Mutating a minibinder against an AraC family regulator

The target was an AraC family transcriptional regulator from Bacteroidia, possibly a single domain of it.

Target sequence: MDQNKIILGKGLLGIHFGMTQSNVEKKLGKADDIGEYALSENERSITLFYHQRGISFTFESVDQYKLSYISVYSNNFQIFQFIRIGLQKSMLLEELELYQLSKPEFENAYSEAFPTHELIYFPGENLHLWLDNYKISEIQFGPFWEDMKTIVWEE

Starting binder sequence: MKYTREEADELLKEAGPDVEKLLAMMMAPDASEFEISLRRSGLDADEADVLLAAFGYEVKAAGLDKMSPEEARRFERLYKQLFPVYLRKRAEQ

This is the structural model for those sequences.
Amino acid sequence: MDQNKIILGKGLLGIHFGMTQSNVEKKLGKADDIGEYALSENERSITLFYHQRGISFTFESVDQYKLSYISVYSNNFQIFQFIRIGLQKSMLLEELELYQLSKPEFENAYSEAFPTHELIYFPGENLHLWLDNYKISEIQFGPFWEDMKTIVWEE
Amino acid sequence: MKYTREEADELLKEAGPDVEKLLAMMMAPDASEFEISLRRSGLDADEADVLLAAFGYEVKAAGLDKMSPEEARRFERLYKQLFPVYLRKRAEQ
């Protein structure tokens, strides 16, 4: 099971979008940390953090607490055996055309606190690649969207 | 540099108590027991923009080099959750 492969639109480690928190915990064990937020009764979220693996899983009330967001923040995981934490921006862009990804959108993600961050967004794959000082620092991905509004859940 | 510190503070007050509460929760010192996911929040683009600016100033004032590595990573995670929300909401306008 430890392929360490990110499958866009689907998941990683045998964990798939649409799974419950219980399903994820059954496969991976107890999370190292749990985050919880509630802006209102209808806008609640729970995030399971597996810091040793460098991943987190988020479940939101608007999605009936189905897994809808995965963040990867270690170099243990990769997309296409190529995109991973630490990859240089220049190398990413040089070979990106070899892969059938949607047209990327480049964002200047300036913040007073985080002035060296950049974001590359692939809307067709619901994929955000964060860069810090010209290297991939985090991979964020979710389920594929239909009609840009509807999540396509796996069975 | 979209807003000065004073402008961000004023806009935050105008945005209202729910947004002010959210900033307070983001800045809370006990990062290991309480994490916030903003990805599917009900914020509109203006609220997210103001929150990003105010959060940026608060984290800068706290000093990433003056806090534990865990707390610094928590603030970075929150920023990386909020910025995509802002972009999505901006595009909807």

All complexes and binding outcomes here were predicted by modelling, not measured.

The first variant was V59I+E76Q+L87P, with the starting binder as the reference, meaning the best design so far. Binder V59 lay against target A113, and L87 against target E107. Binder E76 touched target F114, hydrogen-bonded to H117 and sat near the like-charged D132. Predicted binding fell sharply, and the model could not place the variant reliably. Proline lacks the backbone NH that a helix needs, so L87P may have distorted helix 5, though it was not tested alone.

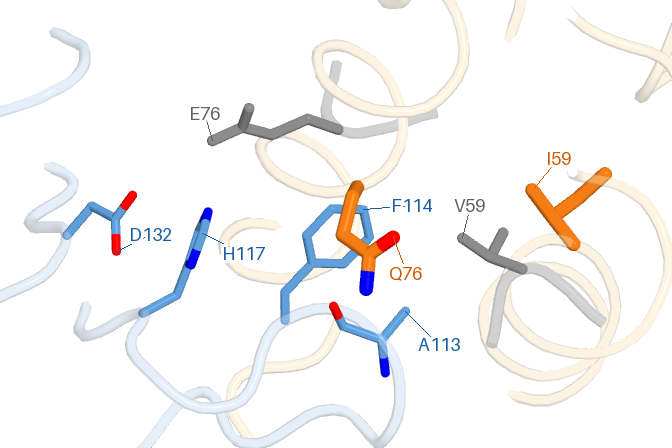
E76Q and V59I laid onto the reference pose near target A113, F114, H117 and D132, with old side chains gray, new ones orange and target residues blue. Dashes in these pictures mark polar contacts in a single prediction; the text counts only contacts that most of the models share.

Next came E33Y+E76H+K80N. Binder E33 only grazed target I34, and E76 sat by target F114, H117 and D132. Binder K80 lay on target W130, formed a salt bridge with E138 and hydrogen-bonded to S137 and Q140. According to the model, the mutations likely diminished binding. Y33 remained peripheral, H76 hydrogen-bonded to target D132, and N80 hydrogen-bonded to target H117 and E138. The salt bridge was gone, as were hydrogen bonds from binder E35, S37 and R39. The new bonds apparently did not make up for these losses.

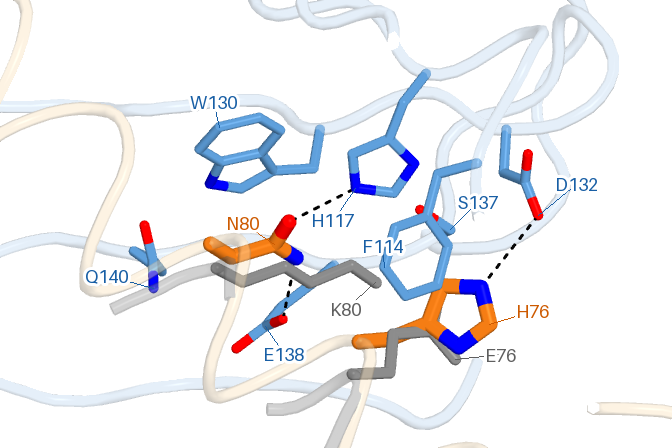
K80N and E76H with target F114, H117, W130, D132, S137, E138 and Q140.

In Y57G+F75M+E92Y, binder Y57 had rested on target E112, F75 had brushed target F114, and E92 had no lasting target contact. Once these mutations were made, the predicted interaction was severely undermined, with no dependable binding mode. Glycine removes the ring and favors helices poorly, so Y57G may have loosened helix 4, but the other mutations could also have contributed.

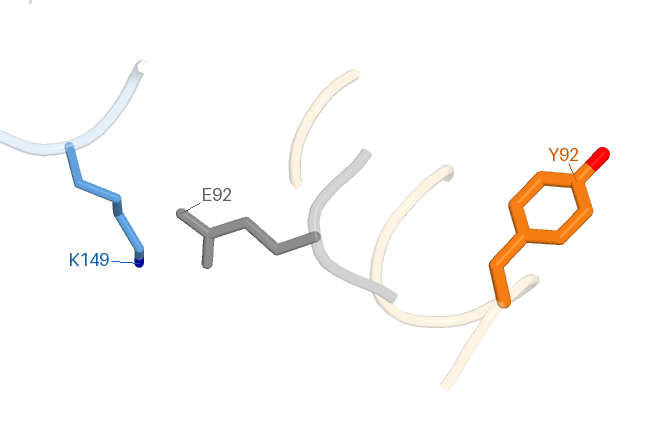
E92Y laid onto the reference pose, with target K149.

S37K+K80S+P84S altered helices 3 and 5. Binder S37 hydrogen-bonded to target S45 and E60, K80 engaged target W130 and E138, and P84 sat against target H128 and W130. Computed binding after these mutations was much weaker, and the binder's position was uncertain. Small polar serines at 80 and 84 would cover little of the target tryptophan, a plausible cost that could not be separated from S37K.

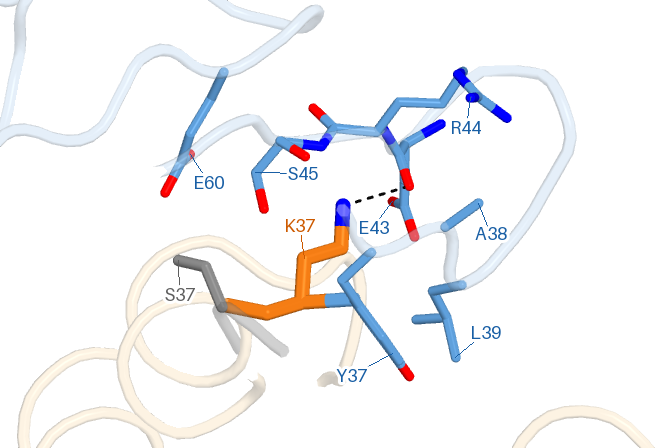
S37K with target Y37, A38, L39, E43, R44, S45 and E60.

M1E+G56R+F83E followed. Binder M1 skimmed target Y110 and E112, G56 skimmed target S111 to A113, and F83 nestled among target E107, A109, L119 and W130. The model suggested a large loss of binding and gave no trustworthy complex. F83E put a carboxylate into a mostly nonpolar patch beside a target glutamate, which was probably costly. A bulky arginine at 56 may also have crowded the target loop.

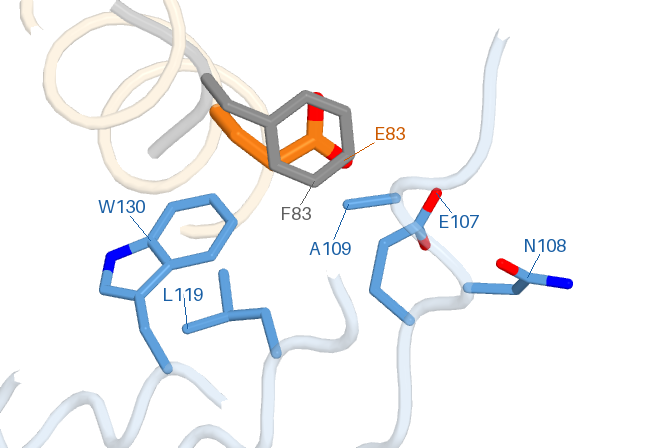
F83E with target E107, N108, A109, L119 and W130.

In L22M+Y79L+K80P, binder L22 had touched target Y37, and K80 had bridged target W130 and E138. Binder Y79 had hydrogen-bonded to the backbone of target A109 and contacted S111, F114, H117 and W130. With these mutations, the modelled interaction was badly weakened and no convincing placement emerged. Leucine cannot supply tyrosine's hydroxyl bond, and proline could kink helix 5. Either might have been responsible.

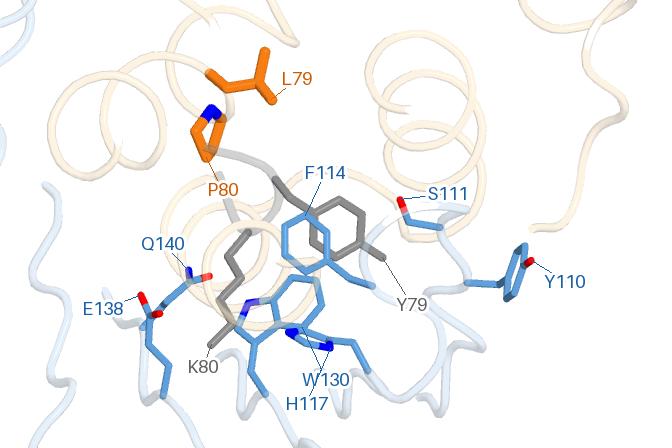
Y79L and K80P laid onto the reference pose, with target Y110, S111, F114, H117, W130, E138 and Q140.

P84M was tried alone, replacing the helix 5 proline that lay against target H128 and W130. Predicted binding improved greatly, and this variant became the reference. M84 kept the same partners, while binder L22 and M25 lost touch with target Y37 and binder E35 lost its backbone bond to target E36. The gain may have come from a more regular helix and a long, flexible nonpolar side chain that fitted the aromatic rings more closely.

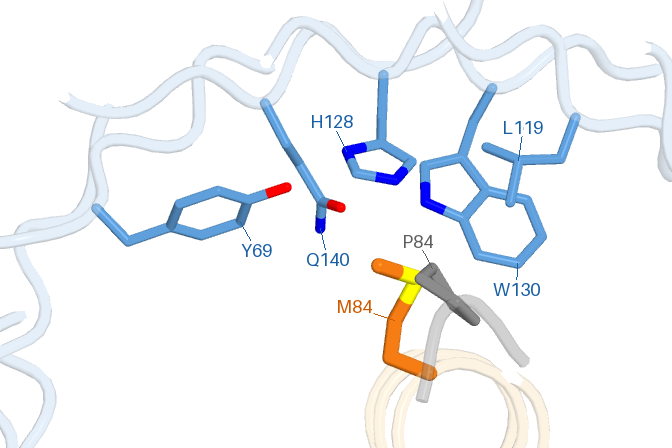
P84M with target Y69, L119, H128, W130 and Q140.

S41D+K80E+L87M was built on that design. Binder S41 contacted target L39 and S40, sharing a backbone hydrogen bond with the latter. Binder K80 still met target W130 and E138, and L87 met target E107. By the model's account, binding was likely unaffected, so the reference stayed. D41 only grazed target S40, while M87 extended to target L119. E80 stayed on target W130 but faced E138 with like charge. Either the salt bridge mattered little or the added methionine contact offset its loss.

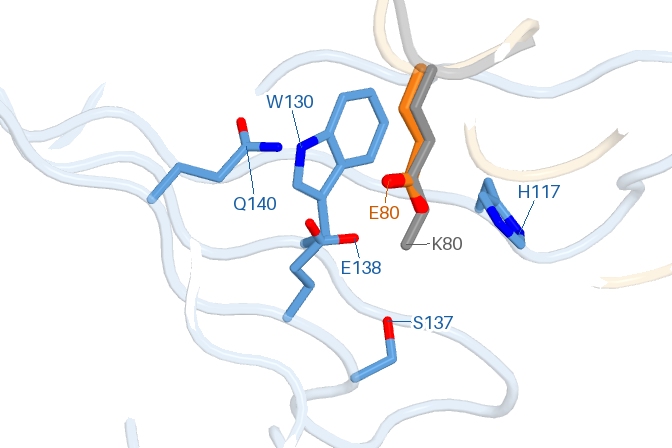
K80E with target H117, W130, S137, E138 and Q140.

S41P changed only the helix 3 serine that bordered target L39 and S40. Once it was made, the predicted interaction was preserved at about the reference level, and the mutation was not kept. P41 had no persistent target contact, suggesting that the serine had contributed little in this pose.

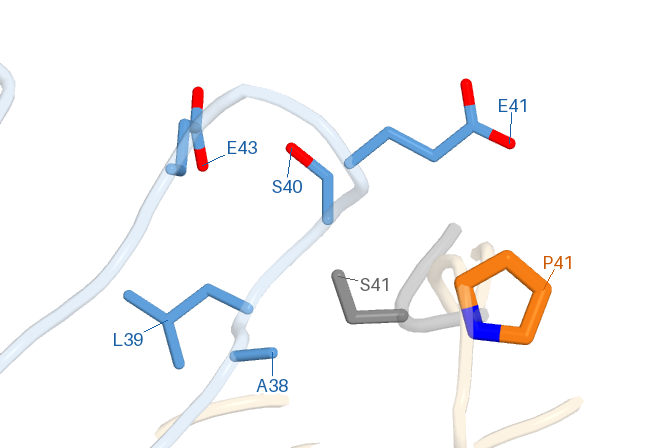
S41P with target A38, L39, S40, E41 and E43.

F34E replaced a helix 3 phenylalanine that by then made only glancing contact with target E36. Computed binding rose markedly, and the variant became the reference. The binder shifted, and E34 formed a salt bridge with target R44 and lay against Y37 and A38, despite the nearby like charge of E36. Binder L38 gained a backbone hydrogen bond with target A38 and a contact with S40, and binder M1 reached target Y110. Exchanging an underused ring for a charge partner probably helped seat helix 3 along this target strand.

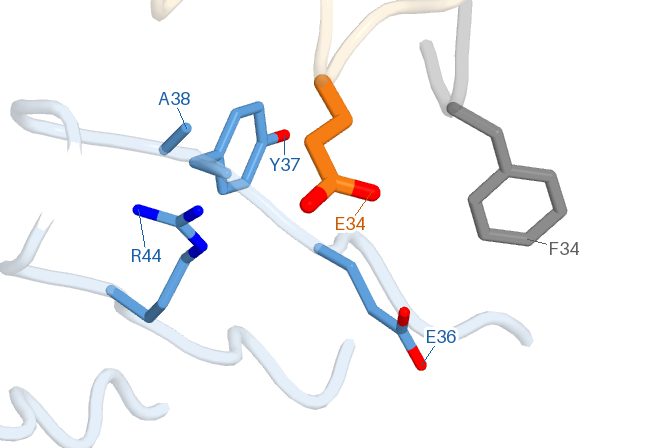
F34E with target E36, Y37, A38 and R44, the old binder laid onto the new pose.

Y57F removed the hydroxyl from the helix 4 tyrosine resting on target E112. The model indicated that this likely reduced binding. F57 still touched target E112, but binder Y79 lost a hydrogen bond to the backbone of target Y110. The hydroxyl may have helped position the binder against this loop, although it had no evident bond of its own to the target.

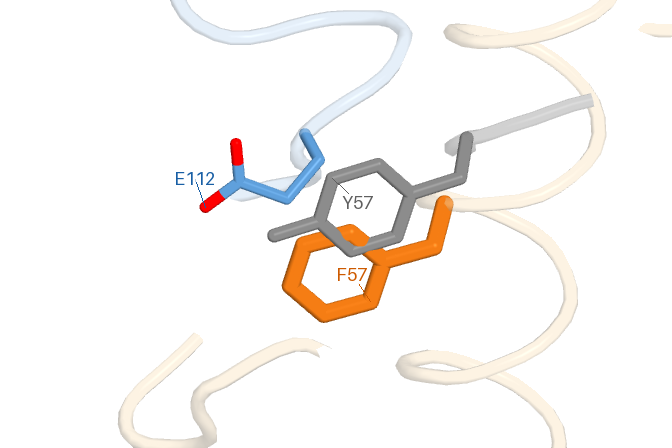
Y57F with target E112.

E76K reversed the charge of a binder residue that touched target F114, hydrogen-bonded to H117 and lay near D132. With it, the modelled interaction held about steady, and the reference was retained. K76 kept the contact with target F114 but lost the H117 bond and formed no salt bridge with D132. Binder S41 also let go of target L39. Relief from repulsion may have balanced the lost contacts.

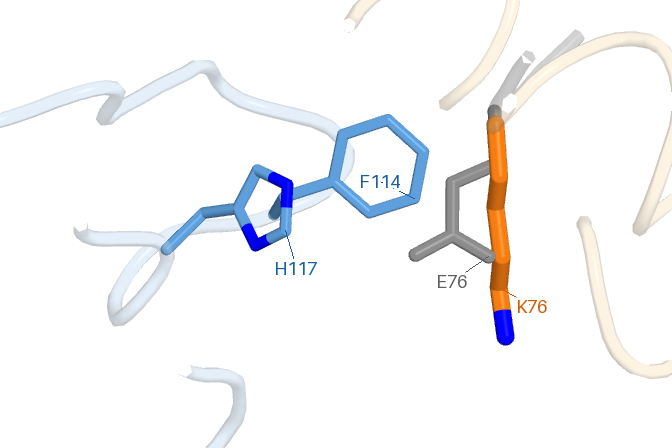
E76K with target F114 and H117.

F75L altered a helix 5 residue that only brushed target F114. Predicted binding after this mutation dropped steeply. L75 brushed the same residue, binder V59 gained contact with it, and binder E34 lost contact with target Y37. These small changes did not explain so large a drop.

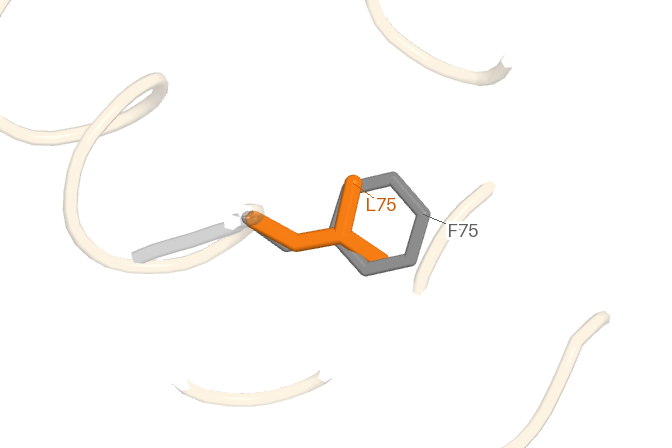
F75L, with no target residue close enough to be drawn.

K60E reversed the helix 4 lysine that lay against target E112 and formed a salt bridge with it. From the model, this likely diminished binding a great deal. E60 touched target E112 and A113 without the bridge, and binder S41 lost its hydrogen bond to the backbone of target L39. An acid was probably a poor neighbor for this acidic target loop.

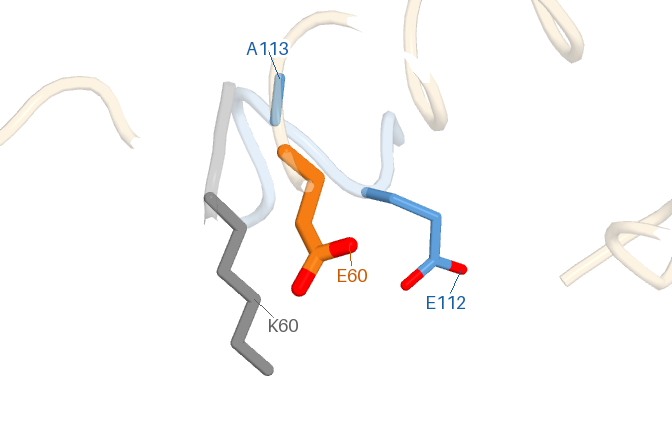
K60E with target E112 and A113.

S37Y enlarged a binder serine that now rested on target Y37 and hydrogen-bonded to the backbone of target A38. Once it was made, the predicted interaction was weakened. The new tyrosine touched target Y37 and L39 but lacked that hydrogen bond. Binder G56 gained a backbone bond with target A113, while binder L38 and S41 lost packing against target A38 and L39, respectively. The ring may have been too bulky for helix 3 to stay close to the strand.

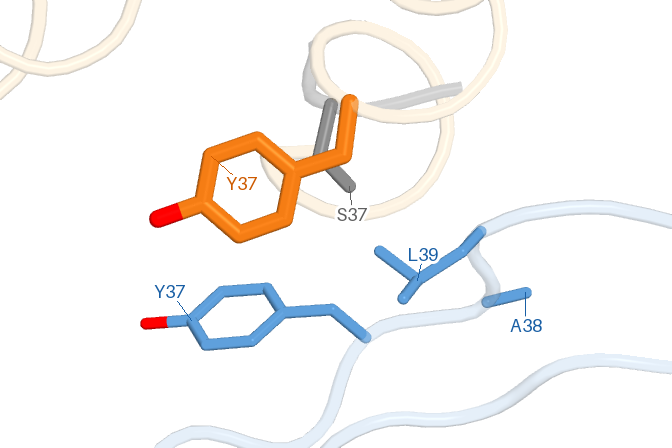
S37Y with target Y37, A38 and L39.

In E10R+S41N+F75K, binder E10 had no lasting target contact, S41 touched target L39 and hydrogen-bonded to its backbone, and F75 grazed target F114. Computed binding improved, and all three mutations passed into the reference. R10 stayed off the interface, N41 touched target L39 without the hydrogen bond, and K75 still only grazed target F114. Binder G56 gained a backbone bond with target A113 and binder K60 also reached A113, while binder Y79 lost contact with target H117. Added positive charge may have suited the acidic target, but no mutation could be credited alone. Given the F75L result, position 75 evidently did not require a ring, and why leucine fared so poorly remained unclear.

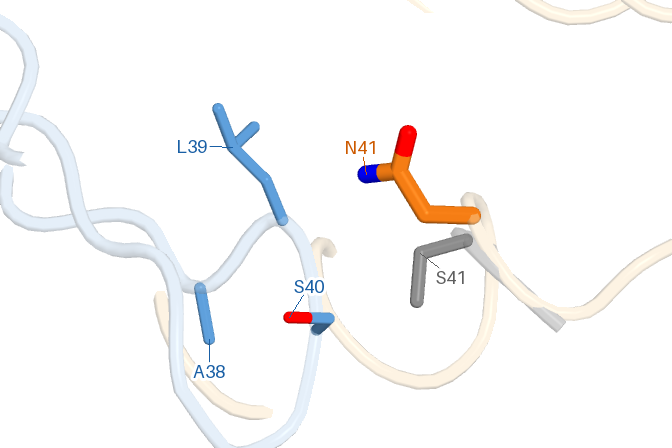
S41N with target A38, L39 and S40.

M1H replaced the binder's N-terminal methionine, which lay against target Y110, S111 and P115. The model suggested essentially no effect on binding, and the reference stood. H1 gave up those contacts and only skimmed target E112, so the terminus probably contributed little.

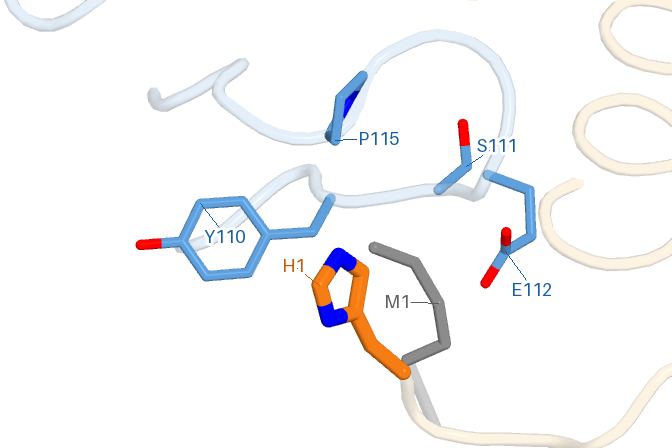
M1H with target Y110, S111, E112 and P115.

The best design overall carried E10R+F34E+S41N+F75K+P84M. It was predicted to bind far better than the starting binder, with a confidently modelled interface.

Final binder sequence: MKYTREEADRLLKEAGPDVEKLLAMMMAPDASEEEISLRRNGLDADEADVLLAAFGYEVKAAGLDKMSPEEARRKERLYKQLFMVYLRKRAEQ

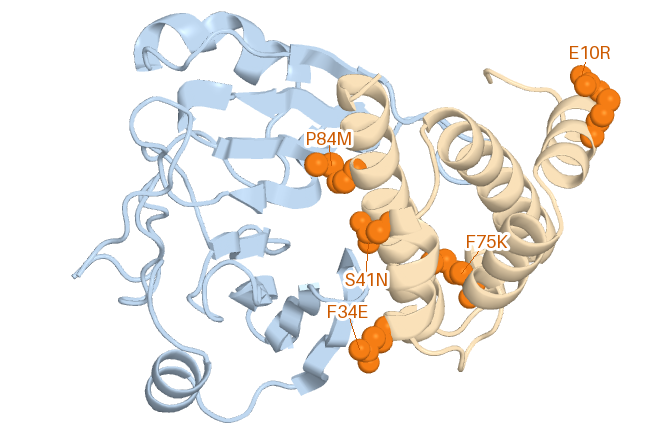
The final complex, with the target pale blue, the binder pale orange and side chains that differ from the start shown as orange spheres.

The predictions favored a helix 5 with large, mostly nonpolar side chains over target A109, L119, H128 and W130. Methionine at binder 84 was much preferred to proline. Binder Y79, bonding to the backbone of target A109 and Y110, and F83 looked central, though each was only mutated alongside other residues. Binder K80 and R90 flanked this patch with salt bridges to target E138 and E107, but the former appeared negotiable.

Against the target loop around E112 and A113, the predictions favored tyrosine at binder 57 and lysine at 60, although the K60 salt bridge was absent from the final model. Along the target strand from E36 to S40, they favored glutamate at binder 34 to pair with target R44, a small hydrogen-bonding residue at 37, and backbone pairing through L38. Binder positions 1, 41 and 76 appeared more forgiving.

The changes to avoid, by these predictions, were an acid at binder 60, a bulky ring at 37, phenylalanine at 57 and leucine at 75. On weaker evidence from combined mutations, so were proline in helix 5, glycine at 57 and a charge at 83.